Minibinder design against a Nudix hydrolase domain-containing protein

The target is a Nudix hydrolase domain-containing protein from candidate division MSBL1.

Target sequence: MVGASAIVQKNTTHTLLVKRLNDPEKGKWALPGGKVDYGETVKQAAIREVKEETNIDIRLVKLLGHYDIIDDGYHYVTICYRGIPKNADIIAGSDVEKAKWISSDNLKQISLTSTTRKALTDNHII

Starting binder sequence: DKEEILADILPKFYLAVSDEKKAAGKPVSGEELDADVKKAIESGKYAKALTPEEAKVLEEVKTDKNLAKLLDEMMSQ

In silico complex, binder last:
């Protein structure tokens, strides 16, 4: 399975995250993202998923990398981009528990999915 | 890395313009928002929110064709 995700910051210290509603890693904080739908590009999926989960419109500016998610019954790769937010007013989508702008200091204190922790570390946010 | 600095600059303009349009009761649309952000950058509106490094890179856009193209691509798609 192929997914798309984005690192979205409204300033150098606040990052857009969603609290997962479903397994795997239910209740942990993750980058917004999800599966690529049939007929859309990976970039279109990243933009759509961020909008659906958080109500934030973004412009993708850089491919950052990819991360494997391998768990019982799941084998998934997410393509991660850097996105620029065009608005900041969050409305959490029905498929996430919460959506928030989270400061870099607070990122060290919350429970992140393993791939989100790695992506944020690789990009020097934590 | 000037690309990363431009990526830090753009949210400052987008969010400021978006907030101003919302406060004025105006619609916040993609094409109109992008155009208003471009005008704000060109006029120097909100420039006080920029770090000295950000201000320097944004000034370089005026004379560096590669930076100008990169900024235009970040805003135009």
């Amino acid at each position: 399975m192929v997914g798309a995700s984005a690192i979205v910051q409204k300033n150098t210290t606040h990052t857009l995250l969603v609290k997962r509603l479903n397994d795997p890693e239910k209740g942990k904080w993750a980058l917004p993202g999800g599966k690529v739908d049939y007929g859309e590009t990976v970039k279109q999926a990243a933009i759509r998923e961020v909008k659906e989960e958080t109500n934030i419109d973004i412009r993708l500016v850089k491919l950052l990398g990819h991360y494997d998610i391998i768990d019982d019954g799941y084998h998934y790769v997410t393509i991660c981009y850097r996105g620029i937010p065009k608005n900041a007013d969050i409305i959490a989508g029905s498929d996430v528990e919460k959506a928030k702008w989270i400061s870099s200091d607070n990122l060290k204190q919350i429970s992140l999915t393993s791939t989100t922790r790695k992506a944020l570390t690789d990009n020097h946010i934590i | 890395d000037k690309e990363e600095i431009l990526a830090d600059i753009l949210p400052k303009f987008y969010l400021a313009v978006s907030d101003e349009k919302k406060a004025a009761g105006k619609p916040v649309s993609g094409e109109e928002l992008d155009a208003d952000v471009k005008k704000a950058i060109e006029s120097g509106k909100y420039a006080k929110a920029l770090t000295p490094e950000e201000a320097k890179v944004l000034e370089e856009v005026k004379t560096d064709k590669n930076l100008a193209k990169l900024l235009d691509e970040m805003m135009s798609q």

Everything said here about structures and binding comes from computational prediction rather than measurement.

The first mutant combines A7→M in binder helix 1 with I41→L in helix 2, and the result is a predicted gain. A7 only grazes the target's V61, R82 and I84, whereas the longer methionine rests against V61, K62 and R82. Binder E3 also gains a salt bridge to target K62, while D8 and P11 reach target T12 and K10. Position 41 has no lasting target contact before or after, so methionine filling a gap is the likelier cause, though the swaps are not tested separately. Both enter the working design.

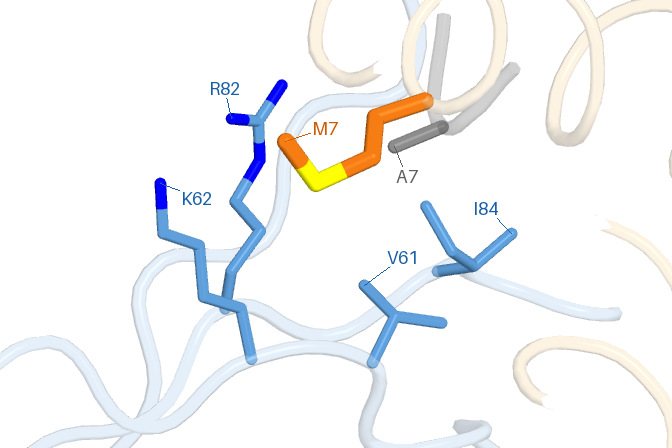
A7→M beside target V61, K62, R82 and I84, with the old side chain gray, the new one orange and target residues blue. Dashes in these pictures mark polar contacts in a single prediction; some don't hold up in repeat predictions, and the text doesn't count them.

P11→A and Y14→P, both in helix 1, bring a large predicted loss. In the working design, P11 lies against target K10, I84 and P85, and Y14 covers I84 and K86 while hydrogen bonding to R59. The mutant cannot be placed reliably on the target. Proline removes the aromatic ring and may distort the helix, but the alanine could also contribute. Neither swap is kept.

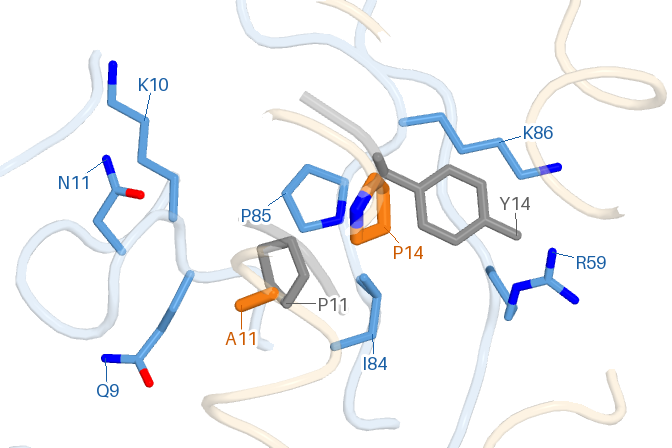
P11→A and Y14→P with target K10, R59, I84, P85 and K86.

With D34→W in helix 2 and M75→D in helix 5, predicted affinity falls sharply. Binder D34 forms salt bridges with target R59 and K86, and M75 hydrogen bonds to R59 through its backbone. The mutant has no dependable binding arrangement. Replacing the acid between these basic residues with a bulky, neutral ring is a plausible cause, although the swaps cannot be judged apart. Both are dropped.

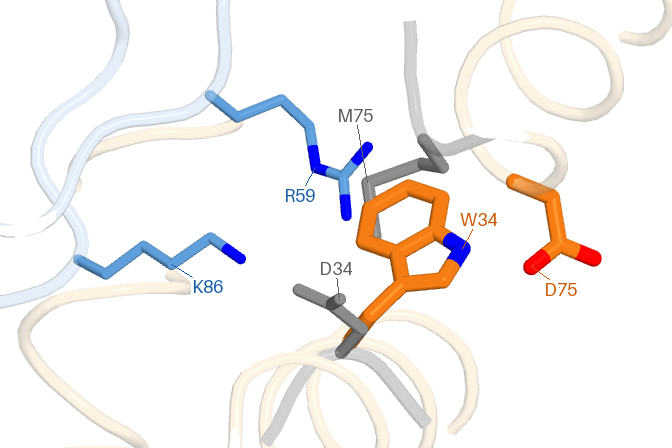
D34→W and M75→D, laid onto the earlier design's pose, with target R59 and K86.

D8→N in helix 1 is predicted to stabilize the complex. Both side chains touch target T12, and the aspartate's salt bridge to target R82 becomes a hydrogen bond. The contacts alone do not explain why this helps. One possibility is that a neutral amide costs less to withdraw from water than a carboxylate does. N8 joins the working design.

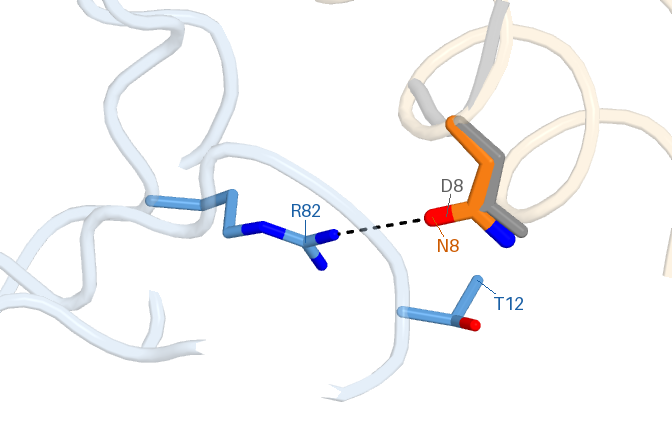
D8→N with target T12 and R82.

N8→Q, at the same position, leaves predicted affinity about level. The longer glutamine still touches target T12, but trades the hydrogen bond to R82 for bonds to target Q9 and the backbone of T12. The site seems to accept either amide, with no special need for R82 as its partner. The working design retains N8.

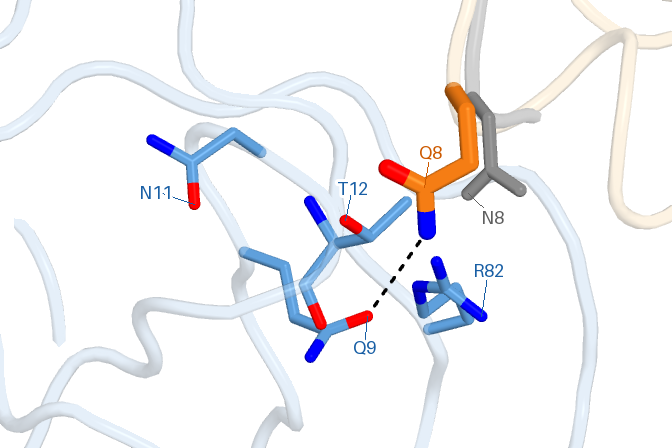
N8→Q with target Q9, N11, T12 and R82.

The helix 1 pair P11→R and L15→F is predicted to be damaging. Arginine hydrogen bonds to the backbone of target K10 and touches K10, N11 and P85, but gives up proline's contact with I84. Leucine sits against target K10, N87 and A88, whereas phenylalanine lies toward P85, K86 and N87. Binder N8 loses target T12 and R82, and Y14 shifts from I84 to R59, although M7 picks up I84. Together the larger side chains may unsettle how the helix sits, and neither is adopted.

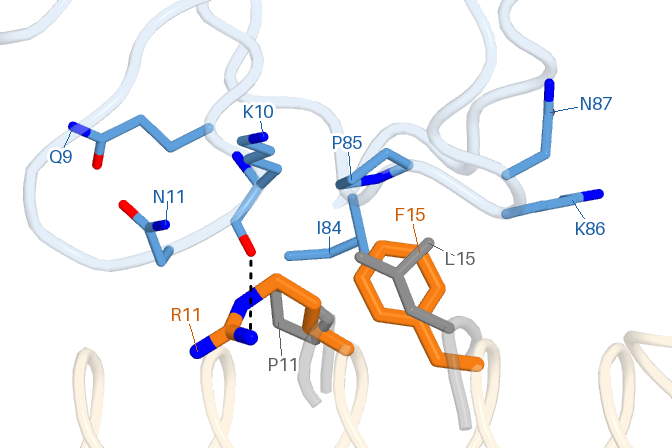
P11→R and L15→F with target K10, N11, I84, P85, K86 and N87.

On its own, P11→F is predicted to be tolerated, with no clear change. The ring keeps target K10 and P85 and reaches A88 instead of I84. Around it, binder M7 exchanges target K62 for I84, N8 turns from R82 toward target N11, and Y14 loses I84. These changes appear to balance, suggesting that position 11 has room for a large nonpolar group. Proline stays.

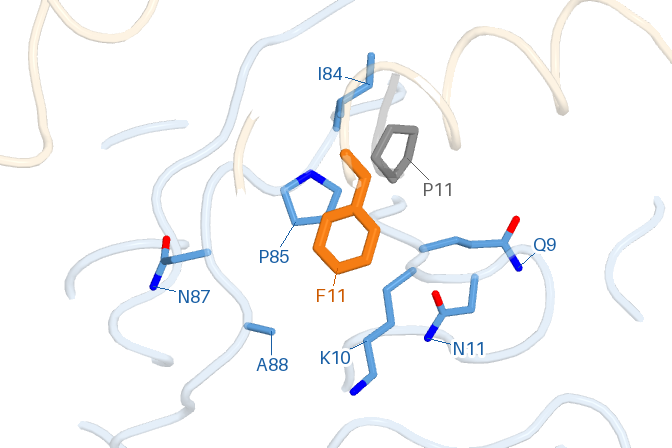
P11→F with target K10, N11, I84, P85 and A88.

E3→K together with L15→Q, both in helix 1, is predicted to destabilize the complex severely. E3 normally forms a salt bridge with target K62, and L15 fits against target K10, N87 and A88. The prediction finds no trustworthy placement for the mutant. Lysine would put like charges together, and glutamine would make a nonpolar contact polar, so either could be responsible. The pair is discarded.

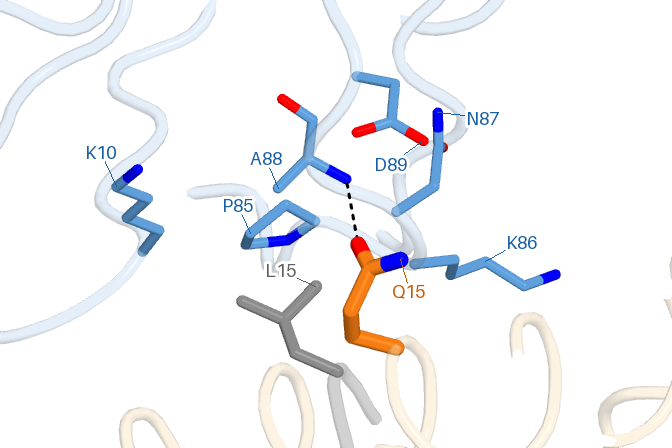
L15→Q with target K10, P85, K86, N87, A88 and D89.

Predicted affinity falls with E4→R in helix 1 and L33→H in helix 2. E4 has a salt bridge to target R82, while arginine finds no consistent partner. Histidine touches target K86 as leucine does, but binder S18 loses its hydrogen bond to the K86 backbone. Reversing a charge beside R82 is a reasonable suspect, though the histidine may share the blame. The working design is unchanged.

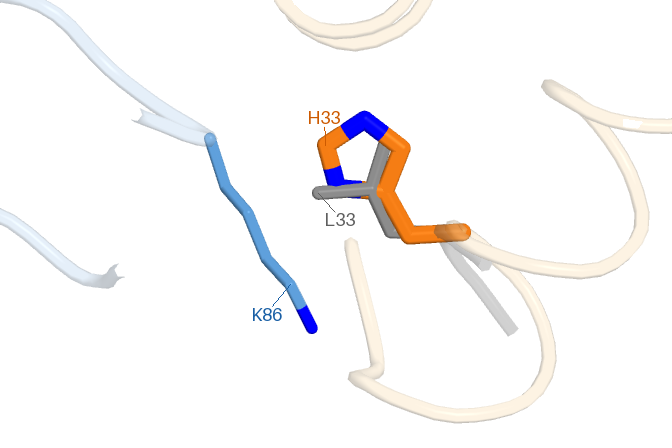
L33→H with target K86.

K69→N in helix 5 makes essentially no difference to predicted binding. Neither side chain holds a contact with the target, which probably explains why removing this positive charge matters so little. The swap is not carried forward.

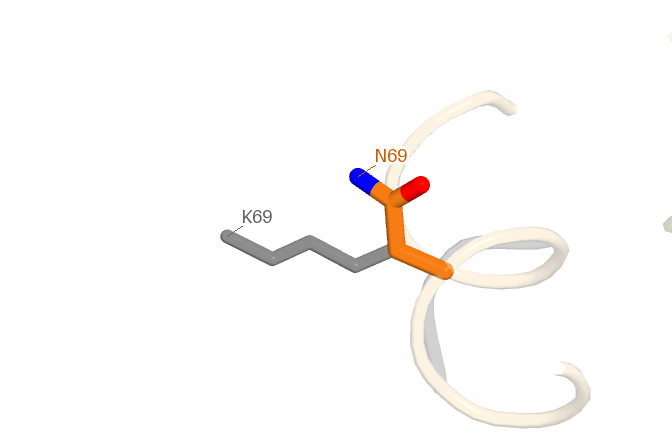
K69→N, with no target residue close enough to be drawn.

For P11→I in helix 1, predicted affinity holds roughly steady. Isoleucine meets the same target residues as proline: K10, I84 and P85. Binder L15 adds a contact with P85, while M7 loses K62 and N8 loses T12 and R82. As with phenylalanine, another nonpolar side chain seems able to do proline's job without improving on it, and P11 remains.

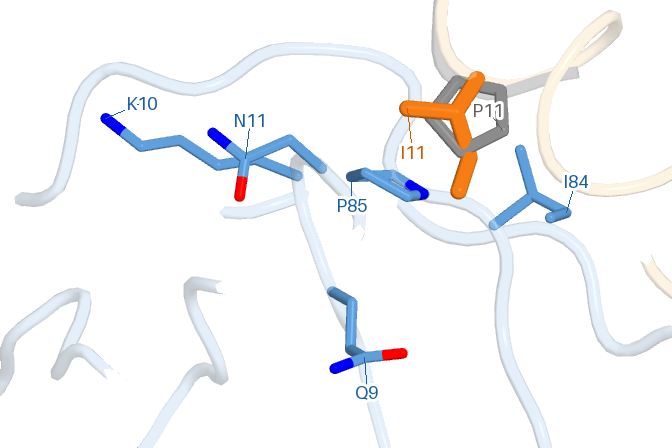
P11→I with target K10, N11, I84 and P85.

The single swap Y14→D in helix 1 produces a large predicted loss. Aspartate turns tyrosine's hydrogen bond to target R59 into a salt bridge, but no longer covers I84 and K86. Binder P11 also loses target K10, and new contacts from L15 to P85 and K86 and from M75 to R59 do not compensate. The ring's broad surface appears to be worth much more here than a charge pair, so Y14 is retained.

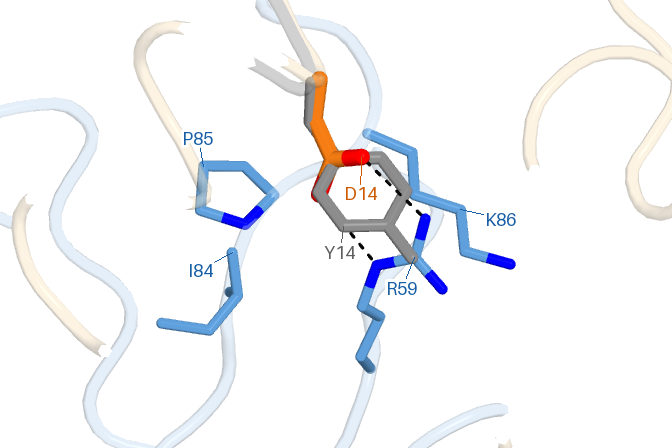
Y14→D with target R59, I84, P85 and K86.

M75→F in helix 5 is predicted to destabilize the complex. Both residues make the same backbone hydrogen bond to target R59, so the contacts offer no explanation. The rigid ring may fit the end of the helix less well than flexible methionine. It is not kept.

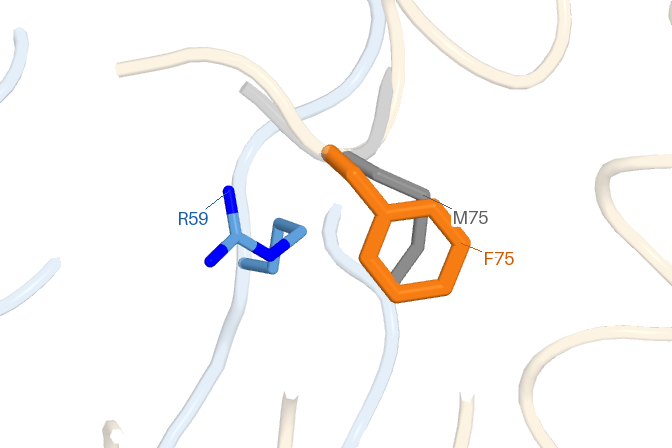
M75→F with target R59.

With S18→D in helix 1, predicted affinity rises. Serine hydrogen bonds to the backbone of target K86, whereas aspartate rests against N87 and comes close to the like-charged D89. Binder S76 gains a backbone hydrogen bond to target R59, and Y14 loses its bond to that residue. These mixed changes give no clear reason for the result, though an acid may suit a target surface rich in lysine and arginine. D18 becomes part of the working design.

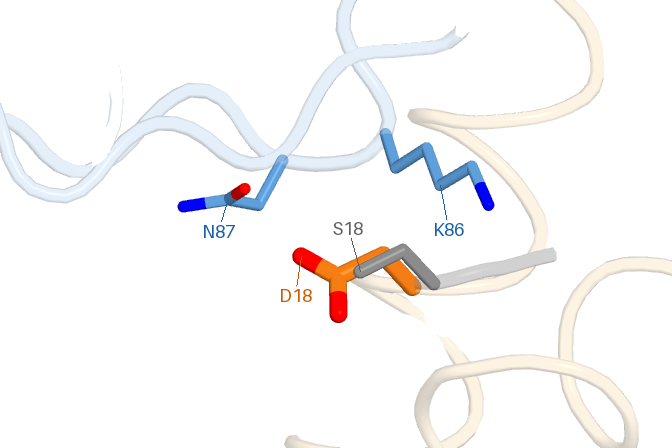
S18→D with target K86 and N87.

L15→A in helix 1 is predicted to be highly damaging. Leucine reaches target K10, N87 and A88, while alanine is too short to maintain any contact. The effect spreads along the helix, as binder M7 loses target R82, P11 loses K10 and D18 loses N87. Since only one residue changes, this suggests that L15 is an anchor that holds its neighbors against the target. Leucine stays.

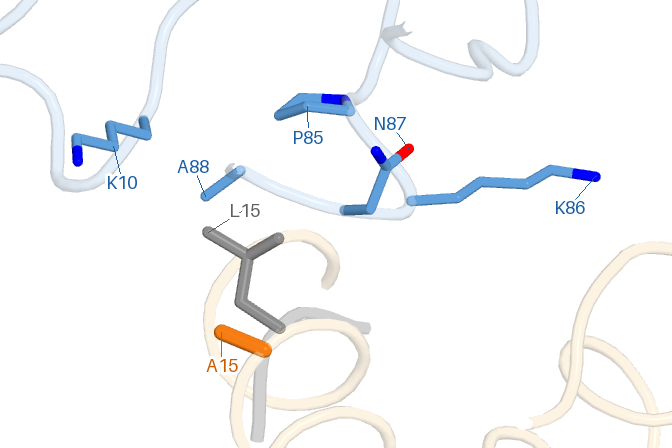
L15→A with target K10, P85, K86, N87 and A88.

Combining M7→K and N8→E in helix 1 sends predicted affinity steeply down. Lysine keeps methionine's contact with target V61, but loses the fit against K62 and R82 and places its charge near that of K62. Glutamate only brushes T12 and R82, both partners of the asparagine. Binder E3 loses its salt bridge to K62, and binder L10 and P11 lose target I84 and K10, respectively. This stretch may prefer uncharged side chains, though the cost cannot be divided between the swaps. Both are dropped.

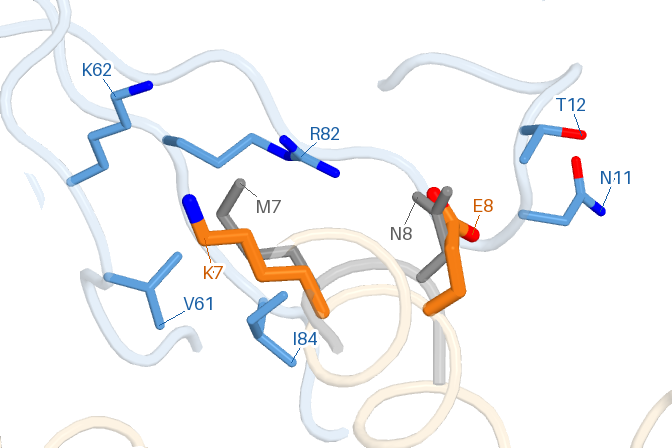
M7→K and N8→E with target T12, V61, K62, R82 and I84.

P11→E with L15→Q, again in helix 1, gives a predicted loss. Glutamate keeps target K10 and P85 and hydrogen bonds to the backbone of target N11, but misses I84. Glutamine only skims N87 and A88, where leucine is well seated. Binder N8 loses T12 and R82, Y14 shifts from I84 to R59, and G30 gains a backbone hydrogen bond to target K86. Weakened contact at position 15 would agree with the alanine result, but the glutamate may matter too. Neither is carried forward.

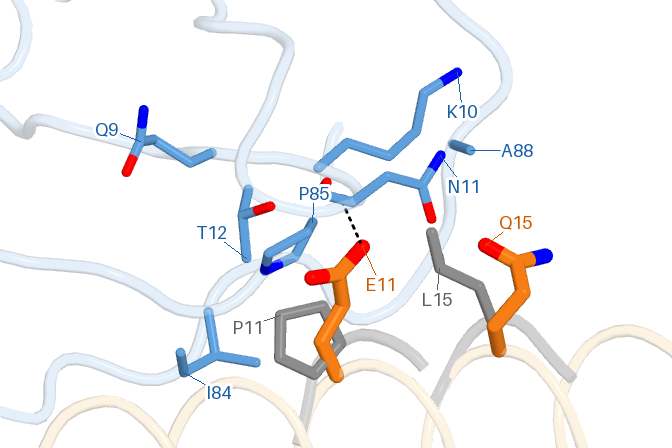
P11→E and L15→Q with target K10, N11, I84, P85 and A88.

E4→N in helix 1 and M75→R in helix 5 together cause a large predicted loss. The E4 salt bridge to target R82 disappears, and asparagine makes only glancing contact with K62. M75 hardly meets target R59 in the current working design, whereas R75 and binder M74 both make backbone hydrogen bonds to it, and binder Q77 engages target L60. The lost salt bridge or the added positive charge near R59 may outweigh these additions. The pair is set aside.

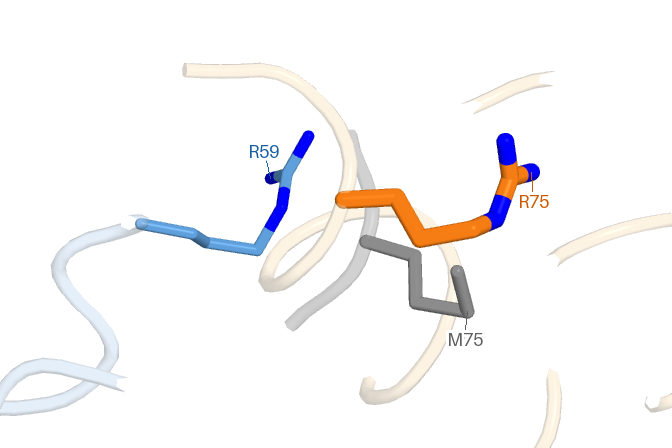
M75→R with target R59.

M75→Y in helix 5 lowers predicted affinity. Methionine and tyrosine each make only marginal contact with target R59, leaving the result unexplained by the interface. It does match the phenylalanine mutant, suggesting that aromatic rings suit this position poorly. M75 is retained.

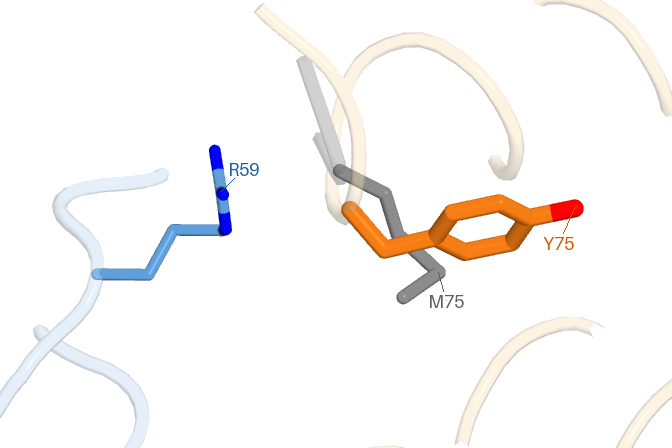
M75→Y with target R59.

The best design overall carries A7→M, D8→N, S18→D and I41→L. It shows a large predicted gain over the starting binder, and its interface is modelled with confidence.

Final binder sequence: DKEEILMNILPKFYLAVDDEKKAAGKPVSGEELDADVKKALESGKYAKALTPEEAKVLEEVKTDKNLAKLLDEMMSQ

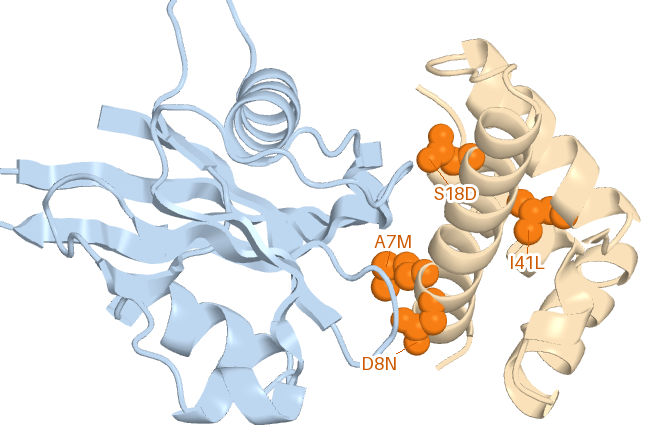
The whole final complex, with the target pale blue, the binder pale orange and side chains that differ from the start shown as orange spheres.

For this target, the predictions favor a helix that lays nonpolar side chains across the strands bearing V61, K62, R82, I84 and P85 and the adjoining loops. Binder Y14, over target I84 and K86, and L15, against target K10, N87 and A88, have the strongest support as anchors. Methionine appears to suit position 7, and binder L10, L33 and M74 add contacts with target I84, K86 and V61, respectively. Position 11 accepts proline, isoleucine or phenylalanine, and position 8 does best with a neutral amide.

Around this core, the predictions favor acids facing the target's basic residues: binder E3 with K62, E4 with R82, and D34 with R59 and K86. These positions are only varied in paired swaps, so their individual worth is uncertain. Aspartate is preferred to serine at binder position 18, and binder K22 pairs with target D89.

The predictions argue against shrinking the side chains at positions 14 and 15 and against aromatic rings at 75. More tentatively, they disfavor polar replacements for L15 and new positive charges near target R59, K62 and R82. An added salt bridge or hydrogen bond is not expected to make up for losing a well-seated nonpolar anchor.